Interviewer: The target is the carrier domain of easA, a nonribosomal peptide synthetase from Emericella nidulans. Its sequence is: ALSTETERRLARVWVAALNTSKEFGANAHFFRVGGDSVTAMRLVALARTAQPPILLSVSDVFKHPVLSDMANTIANSE

The starting design is an 86-residue minibinder: RPRRPLTELEREDRREFFRHLRRNPNPGEDERGLRFFAEQRAAEYADAAERREVAREFYEDVAADPEIMAVMSRAARRALRRLLAQ

The two are predicted to dock like this:
């Protein structure tokens, strides 16, 4: 289950980047649920259009593909 | 229309994408990635002819960027040449 607002916001961006109707839990792994390098770039681009913007680097996605870990990267880098 | 250079953020994202694929090869992702980046840039424009022109300019800008080229695999460089040849 998603426990933080950051995790909930990130999950919505994952849905958009992966163009899917799946619901993602905190332990979801971006590349195991259908992501690839191109959709990772789409994720980064879409995150920057969120309100407020979610500032992810491409490196963040490759290094932290699990949703909760990725969300922690965002929360710590504000 | 003035040519828009890649921002440093854009350049770093491209370098990381190609660096990752060099370490983790996945057939076809280099070309799909180049097309995705070109379409992102072209999306800034409404006119279809202008969007095609901007997409081609993007491929030329990548080919002219030594830092991006340095991290591309041979497969990625071949994909770029194919896209420039269209």
């Amino acid at each position: 289950a998603l426990s933080t607002e950051t995790e909930r916001r990130l999950a919505r961006v994952w849905v958009a980047a992966l163009n899917t109707s799946k619901e993602f839990g905190a332990n979801a792994h971006f590349f195991r649920v259908g992501g690839d390098s191109v959709t990772a770039m789409r994720l980064v681009a879409l995150a920057r259009t969120a309100q407020p913007p979610i500032l992810l680097s491409v490196s963040d996605v490759f290094k932290h593909p699990v949703l909760s870990d990725m969300a922690n990267t965002i929360a710590n880098s504000e | 229309r003035p040519r828009r250079p890649l921002t440093e953020l854009e350049r770093e994202d491209r370098r990381e994408f190609f660096r990752h694929l060099r370490r983790n090869p996945n057939p076809g992702e280099d070309e799909r990635g180049l097309r995705f980046f070109a379409e992102q840039r072209a999306a800034e424009y409404a006119d279809a002819a202008e969007r095609r022109e901007v997409a081609r300019e993007f491929y030329e800008d990548v080919a002219a960027d030594p830092e991006i080229m340095a991290v591309m695999s041979r497969a990625a460089r071949r994909a770029l040449r194919r896209l420039l040849a269209q």

Which part of the target does it sit on?

Designer: A mostly helical patch made of Ser37, Val38, Met41, Arg42, Ala45, Arg48, Val58, Ser59 and Phe62, with Asp36 and Ser57 in loops. The binder meets it with its first two helices. All our verdicts on binding are computed from predicted structures, with nothing measured. Each mutant is built on, and compared with, the current lead, meaning the best design so far.

Interviewer: Would H20I be a step backward for this binder?

Designer: Yes, predicted binding worsens sharply. His20, in the binder's first helix, rests against the target's Phe62, and with isoleucine there is no reliable pose. A flat ring may suit that aromatic neighbour better than a branched chain.

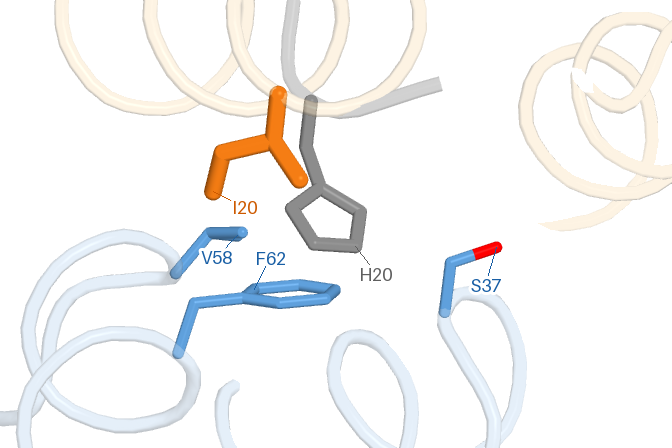
H20I near the target's Ser37, Val58 and Phe62, with the old side chain gray, the new one orange and target residues blue. Here and below, any dashes link polar atoms that lie close in one sampled model; the discussion ignores those that don't recur across predictions.

Interviewer: If F17L/R32K were made, would it lose grip on the target?

Designer: Yes, its predicted grip loosens greatly, leaving no convincing complex. The binder's Phe17 covers the target's Ser37, Val38 and Met41, while Arg32, in the second helix, forms a salt bridge with the target's Asp36 and touches Val38. Leucine stays hydrophobic and lysine stays positive, but both change shape, and either could be responsible.

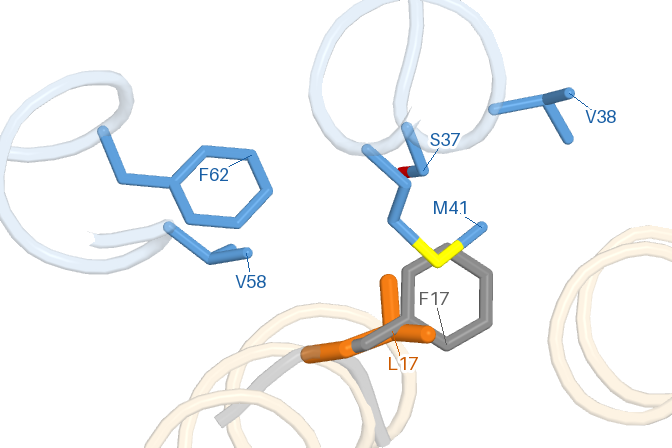
F17L with the target's Ser37, Val38, Met41, Val58 and Phe62.

Interviewer: Up, down or flat: how does D13A/F36W affect binding?

Designer: Far down, in the prediction, with no dependable pose. Asp13, in the first helix, pairs with the target's Arg48 and touches Met41 and Val58. The binder's Phe36, in the second, lies against the target's Val38, Met41 and Arg42. Alanine gives up the salt bridge and tryptophan adds bulk, and this mutant can't separate those effects.

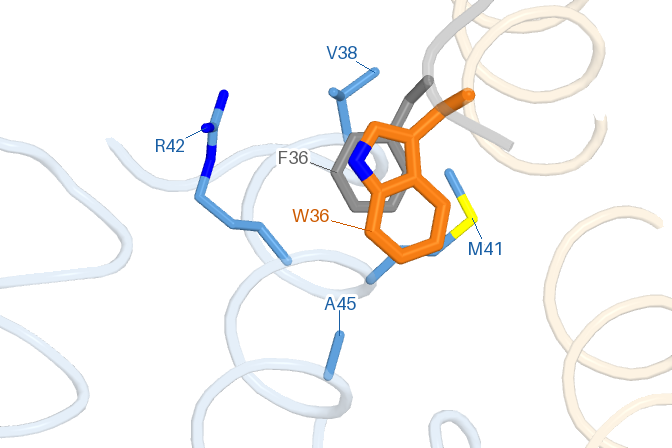
F36W beside the target's Val38, Met41, Arg42 and Ala45.

Interviewer: Rate R14I as positive, negative or null for affinity.

Designer: Positive, the prediction says, so it becomes the current lead. Arg14, in the first helix, only grazes the target's Met41, and isoleucine makes no lasting contact with the target. The contacts don't explain the gain.

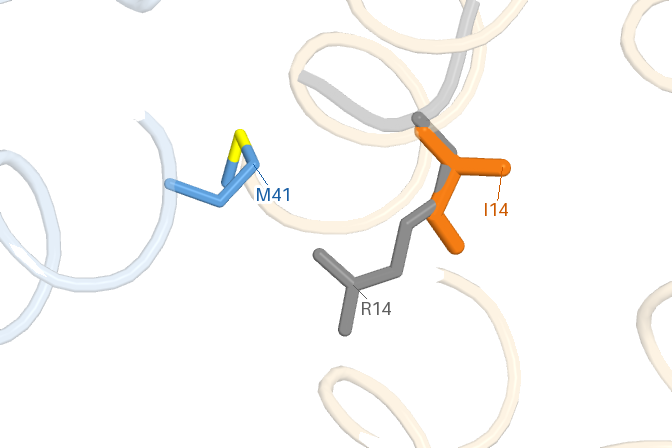
R14I and the target's Met41.

Interviewer: Would Q40R set the binder back?

Designer: Yes, modelled binding worsens. At this second-helix position, glutamine and arginine alike just brush the target's Ala45. Elsewhere, the binder's Glu29 gains a hydrogen bond to the backbone of the target's Ser37, but its Asp13 loses touch with Val58. Perhaps extra positive charge is unwelcome on a surface carrying Arg42 and Arg48.

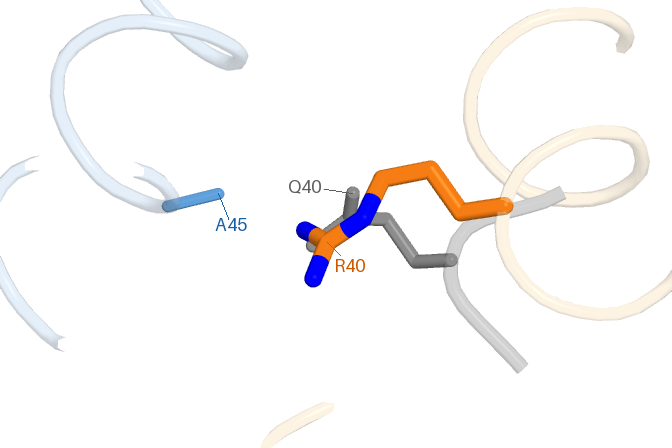
Q40R next to the target's Ala45.

Interviewer: Would F36Q/Q40Y loosen its hold?

Designer: Yes, the predicted hold is far weaker, and no trustworthy pose emerges. Glutamine puts a polar group where the binder's Phe36 covers a largely hydrophobic patch around Met41, and tyrosine adds a large ring near the target's Ala45. Losing the phenylalanine is a plausible cause, though neither mutation is tested alone.

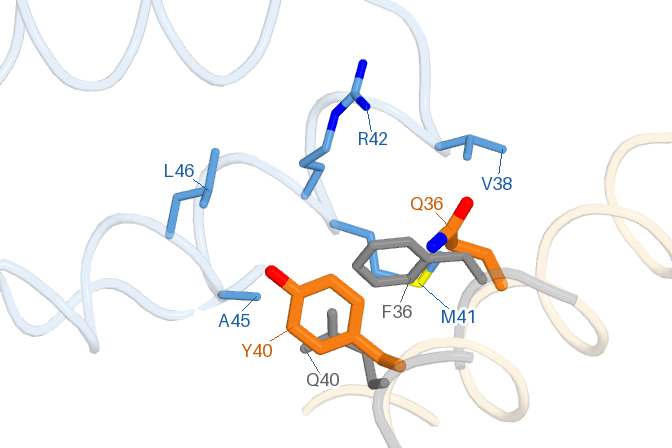
F36Q/Q40Y with the target's Val38, Met41, Arg42, Ala45 and Leu46.

Interviewer: Does binding go up, go down or stay flat with A48P?

Designer: Flat, as computed, and the mutation isn't kept. The binder's Ala48 is in its third helix, and neither it nor proline makes steady contact with the target. Proline often disrupts helices, but any effect here doesn't seem to reach the interface.

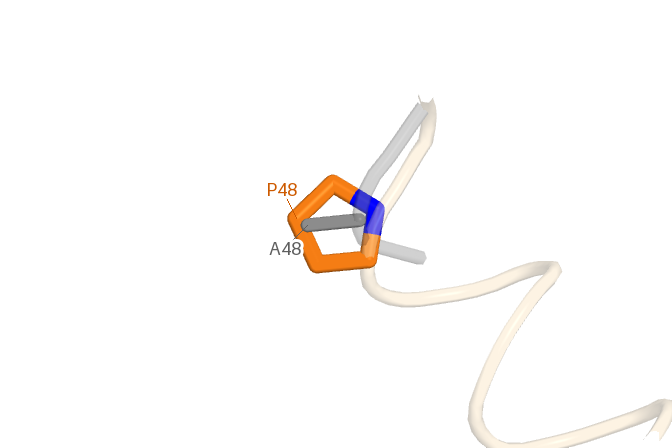
A48P, with no target residue close enough to draw.

Interviewer: Is E12R positive, negative or null for affinity?

Designer: Most likely positive, by the prediction, and it joins R14I in the current lead. Glu12, in the first helix, has no stable target contact. Arginine lands near the target's Arg48, a meeting of like charges that would normally be unfavorable. However, the binder's Glu16 gains hydrogen bonds to the backbone of the target's Val58 and Ser59, so the benefit may be indirect.

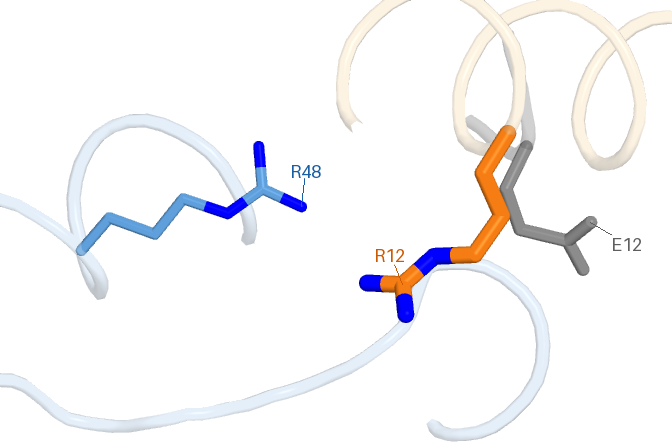
E12R alongside the target's Arg48.

Interviewer: Would R32G be a step backward?

Designer: No, in the prediction it's more like standing still, so the current lead keeps Arg32. Glycine loses the salt bridge to the target's Asp36 and hardly reaches Val38. That bridge therefore looks dispensable, which points suspicion at F17L in the earlier F17L/R32K mutant.

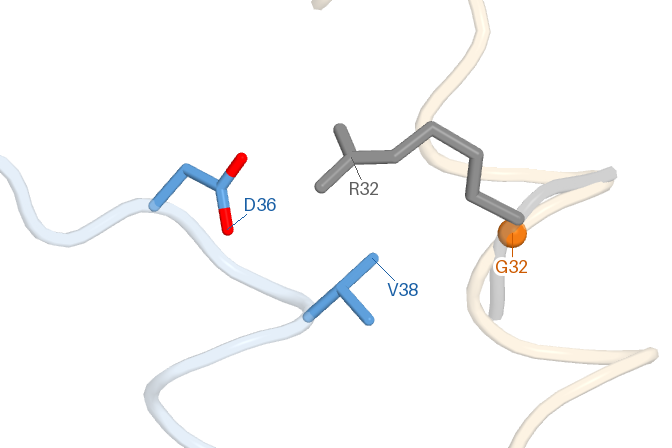
R32G with the target's Asp36 and Val38.

Interviewer: If R12Q were made, would the binder lose grip?

Designer: No, its expected grip stays about the same, and Arg12 remains. Glutamine removes the like-charge encounter with the target's Arg48 and makes no regular contact of its own. Since both residues serve, the earlier gain may come from removing glutamate more than from adding arginine.

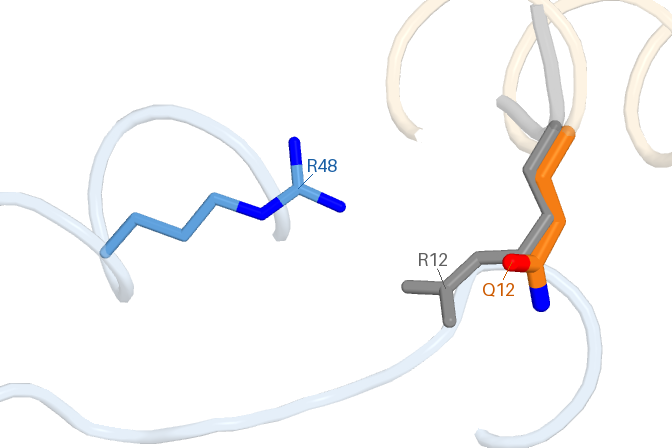
R12Q near the target's Arg48.

Interviewer: Up, down or flat for E29P/Q40S?

Designer: Steeply down, computationally, with no credible pose. Glu29, in the second helix, hydrogen-bonds to the target's Ser37 and touches Val38 and Asp36, despite sharing the aspartate's charge. Proline can't make that side-chain bond and may distort the helix. Serine shortens the binder's marginal contact with Ala45 at the same time, so the blame is uncertain.

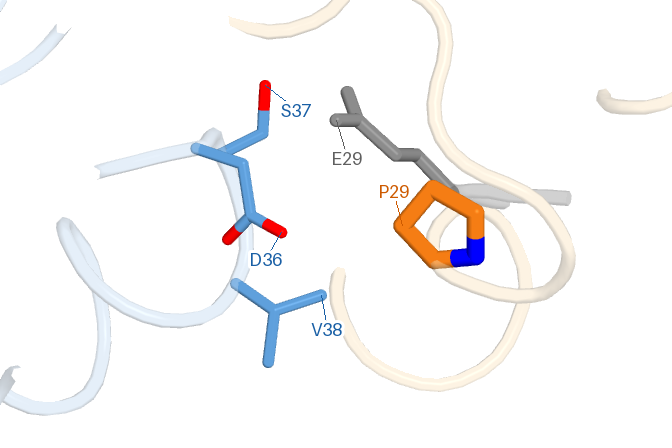
E29P with the target's Asp36, Ser37 and Val38.

Interviewer: How would you rate L9I/E29D for affinity?

Designer: Negative, most likely, going by the model. Leu9, in the first helix, leans on the target's Arg48, which isoleucine scarcely reaches. Aspartate, shorter than the binder's Glu29, loses the hydrogen bond to the target's Ser37 and keeps only a faint contact there. Both mutations preserve the chemistry but seem to sacrifice reach, and either could account for the loss.

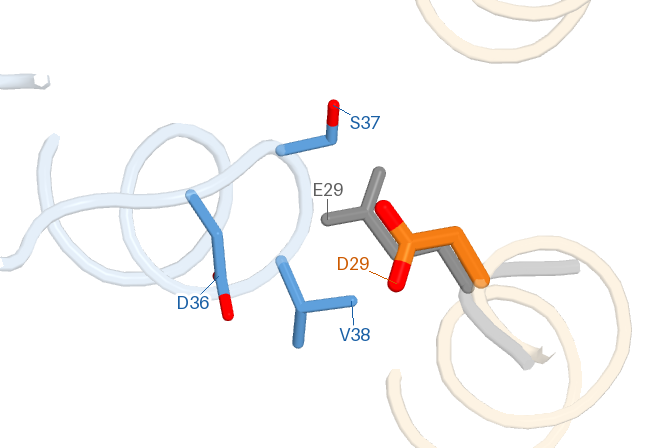
E29D beside the target's Asp36, Ser37 and Val38.

Interviewer: Is F17T/F36M a backward step?

Designer: Yes, a large one for predicted binding, and the complex has no well-defined pose. Both binder phenylalanines press on the target's Met41. Threonine is small and polar, and methionine is hydrophobic but lacks a broad face. Removing both rings probably leaves the patch poorly covered, though I can't divide the cost between them.

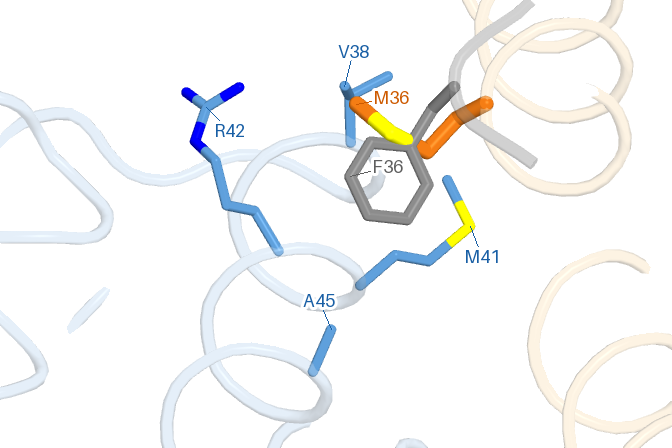
F36M with the target's Val38, Met41, Arg42 and Ala45.

Interviewer: Would E16D/F17I cost it any grip?

Designer: Yes, the modelled grip slackens greatly, with no reliable placement. Aspartate may be too short for the bonds that the binder's Glu16 makes to the backbone of Val58 and Ser59. Isoleucine removes the ring lying over the target's Ser37, Val38 and Met41. Every mutant replacing Phe17 so far fares badly, but always alongside a second mutation.

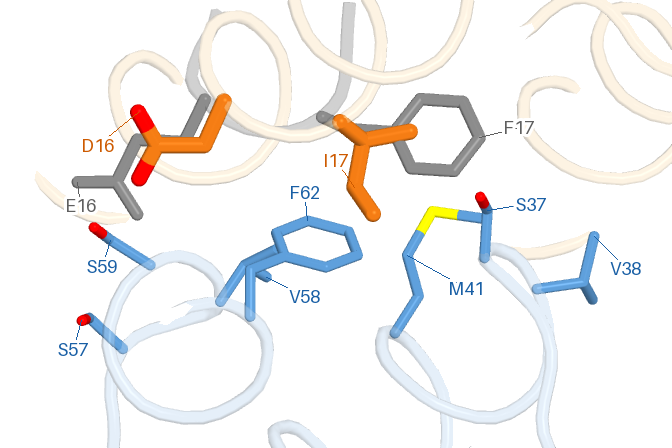
E16D/F17I with the target's Ser37, Val38, Met41, Ser57, Val58, Ser59 and Phe62.

Interviewer: Which way does F36W/F37M move binding: up, down or neither?

Designer: Up, in the prediction, and both mutations enter the current lead. The binder's Phe36 touches the target's Met41 and Arg42 by this stage, and tryptophan reaches Val38 as well. Met37 keeps the contact that the binder's Phe37 makes with Met41, while Asp13 loses its own. A larger ring beside a flexible neighbour may fit better, but the credit belongs to the pair. It also suggests that D13A hurts the earlier D13A/F36W mutant, although the surrounding sequence differs.

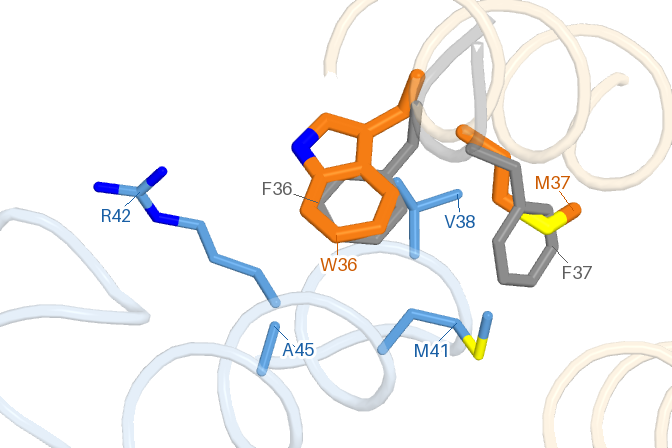
F36W/F37M beside the target's Val38, Met41, Arg42 and Ala45.

Interviewer: Rate E16F: positive, negative or null?

Designer: Strongly negative for predicted affinity, with no convincing pose. The binder's Glu16 nestles against the target's Val58 and Ser59 and hydrogen-bonds to their backbone. Phenylalanine can't make those bonds and is bulkier. Together with the aspartate mutant, that suggests this spot needs both a polar tip and enough length.

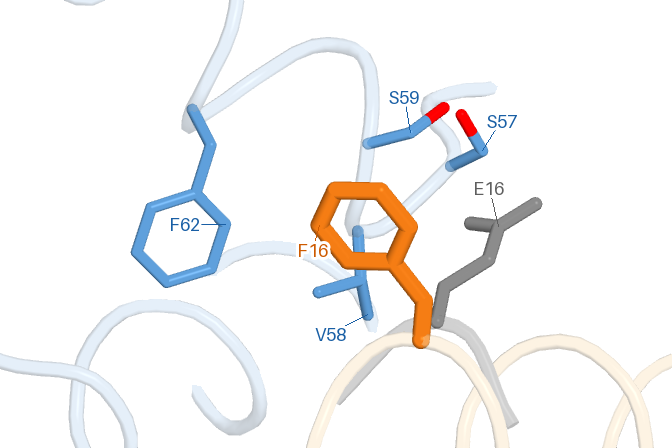
E16F with the target's Ser57, Val58, Ser59 and Phe62.

Interviewer: Would L21A be a step backward for this binder?

Designer: Yes, computed binding worsens a great deal. Leu21, in the first helix, sits against the target's Ser37, which alanine barely reaches. The binder's His20 gains a hydrogen bond to that serine, and Glu29 gains packing against it. But Glu16 loses its bond to the Val58 backbone, Glu29 its packing on the target's Asp36, and Arg32 its contact with Val38. The leucine may help seat the whole interface.

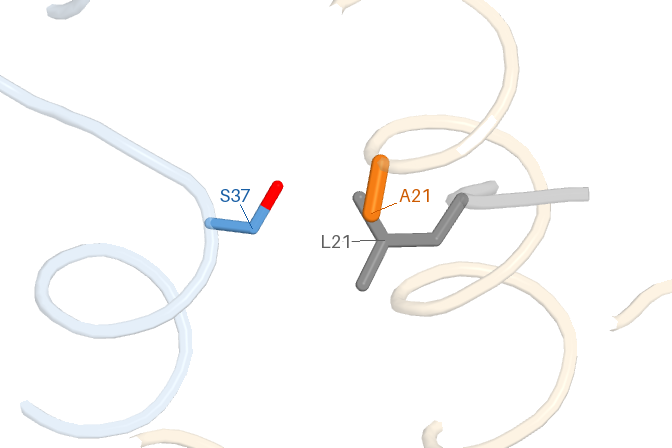
L21A and the target's Ser37.

Interviewer: Which design comes out best overall?

Designer: The one carrying E12R/R14I/F36W/F37M. It has a confidently modelled interface and is predicted to bind far better than the starting design. Its sequence is: RPRRPLTELERRDIREFFRHLRRNPNPGEDERGLRWMAEQRAAEYADAAERREVAREFYEDVAADPEIMAVMSRAARRALRRLLAQ

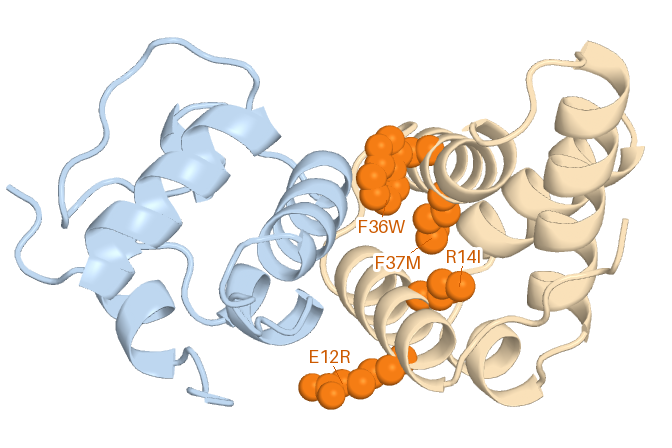
The whole final complex, with the target pale blue, the binder pale orange and side chains that differ from the start as orange spheres.

Interviewer: So what does this target want from a binder?

Designer: The predictions favor broad hydrophobic cover over the target's Val38 and Met41, supplied by the binder's Phe17 and Trp36, with Met37 alongside. They also favor His20 against the target's Phe62, Leu21 against its Ser37, and a glutamate at binder position 16 reaching the backbone of Val58 and Ser59.

With less certainty, because the evidence comes from paired mutations, they favor the binder's Asp13 and Leu9 at the target's Arg48, and Glu29 bonding to its Ser37. Away from the main contacts, they prefer Ile14, and arginine or glutamine over glutamate at binder position 12. The binder's Arg32 salt bridge appears optional.

The changes to avoid are replacing the central aromatic rings with smaller side chains, shortening Leu21 or the contacting glutamates, swapping His20 for isoleucine, and putting phenylalanine at binder position 16 or arginine at 40.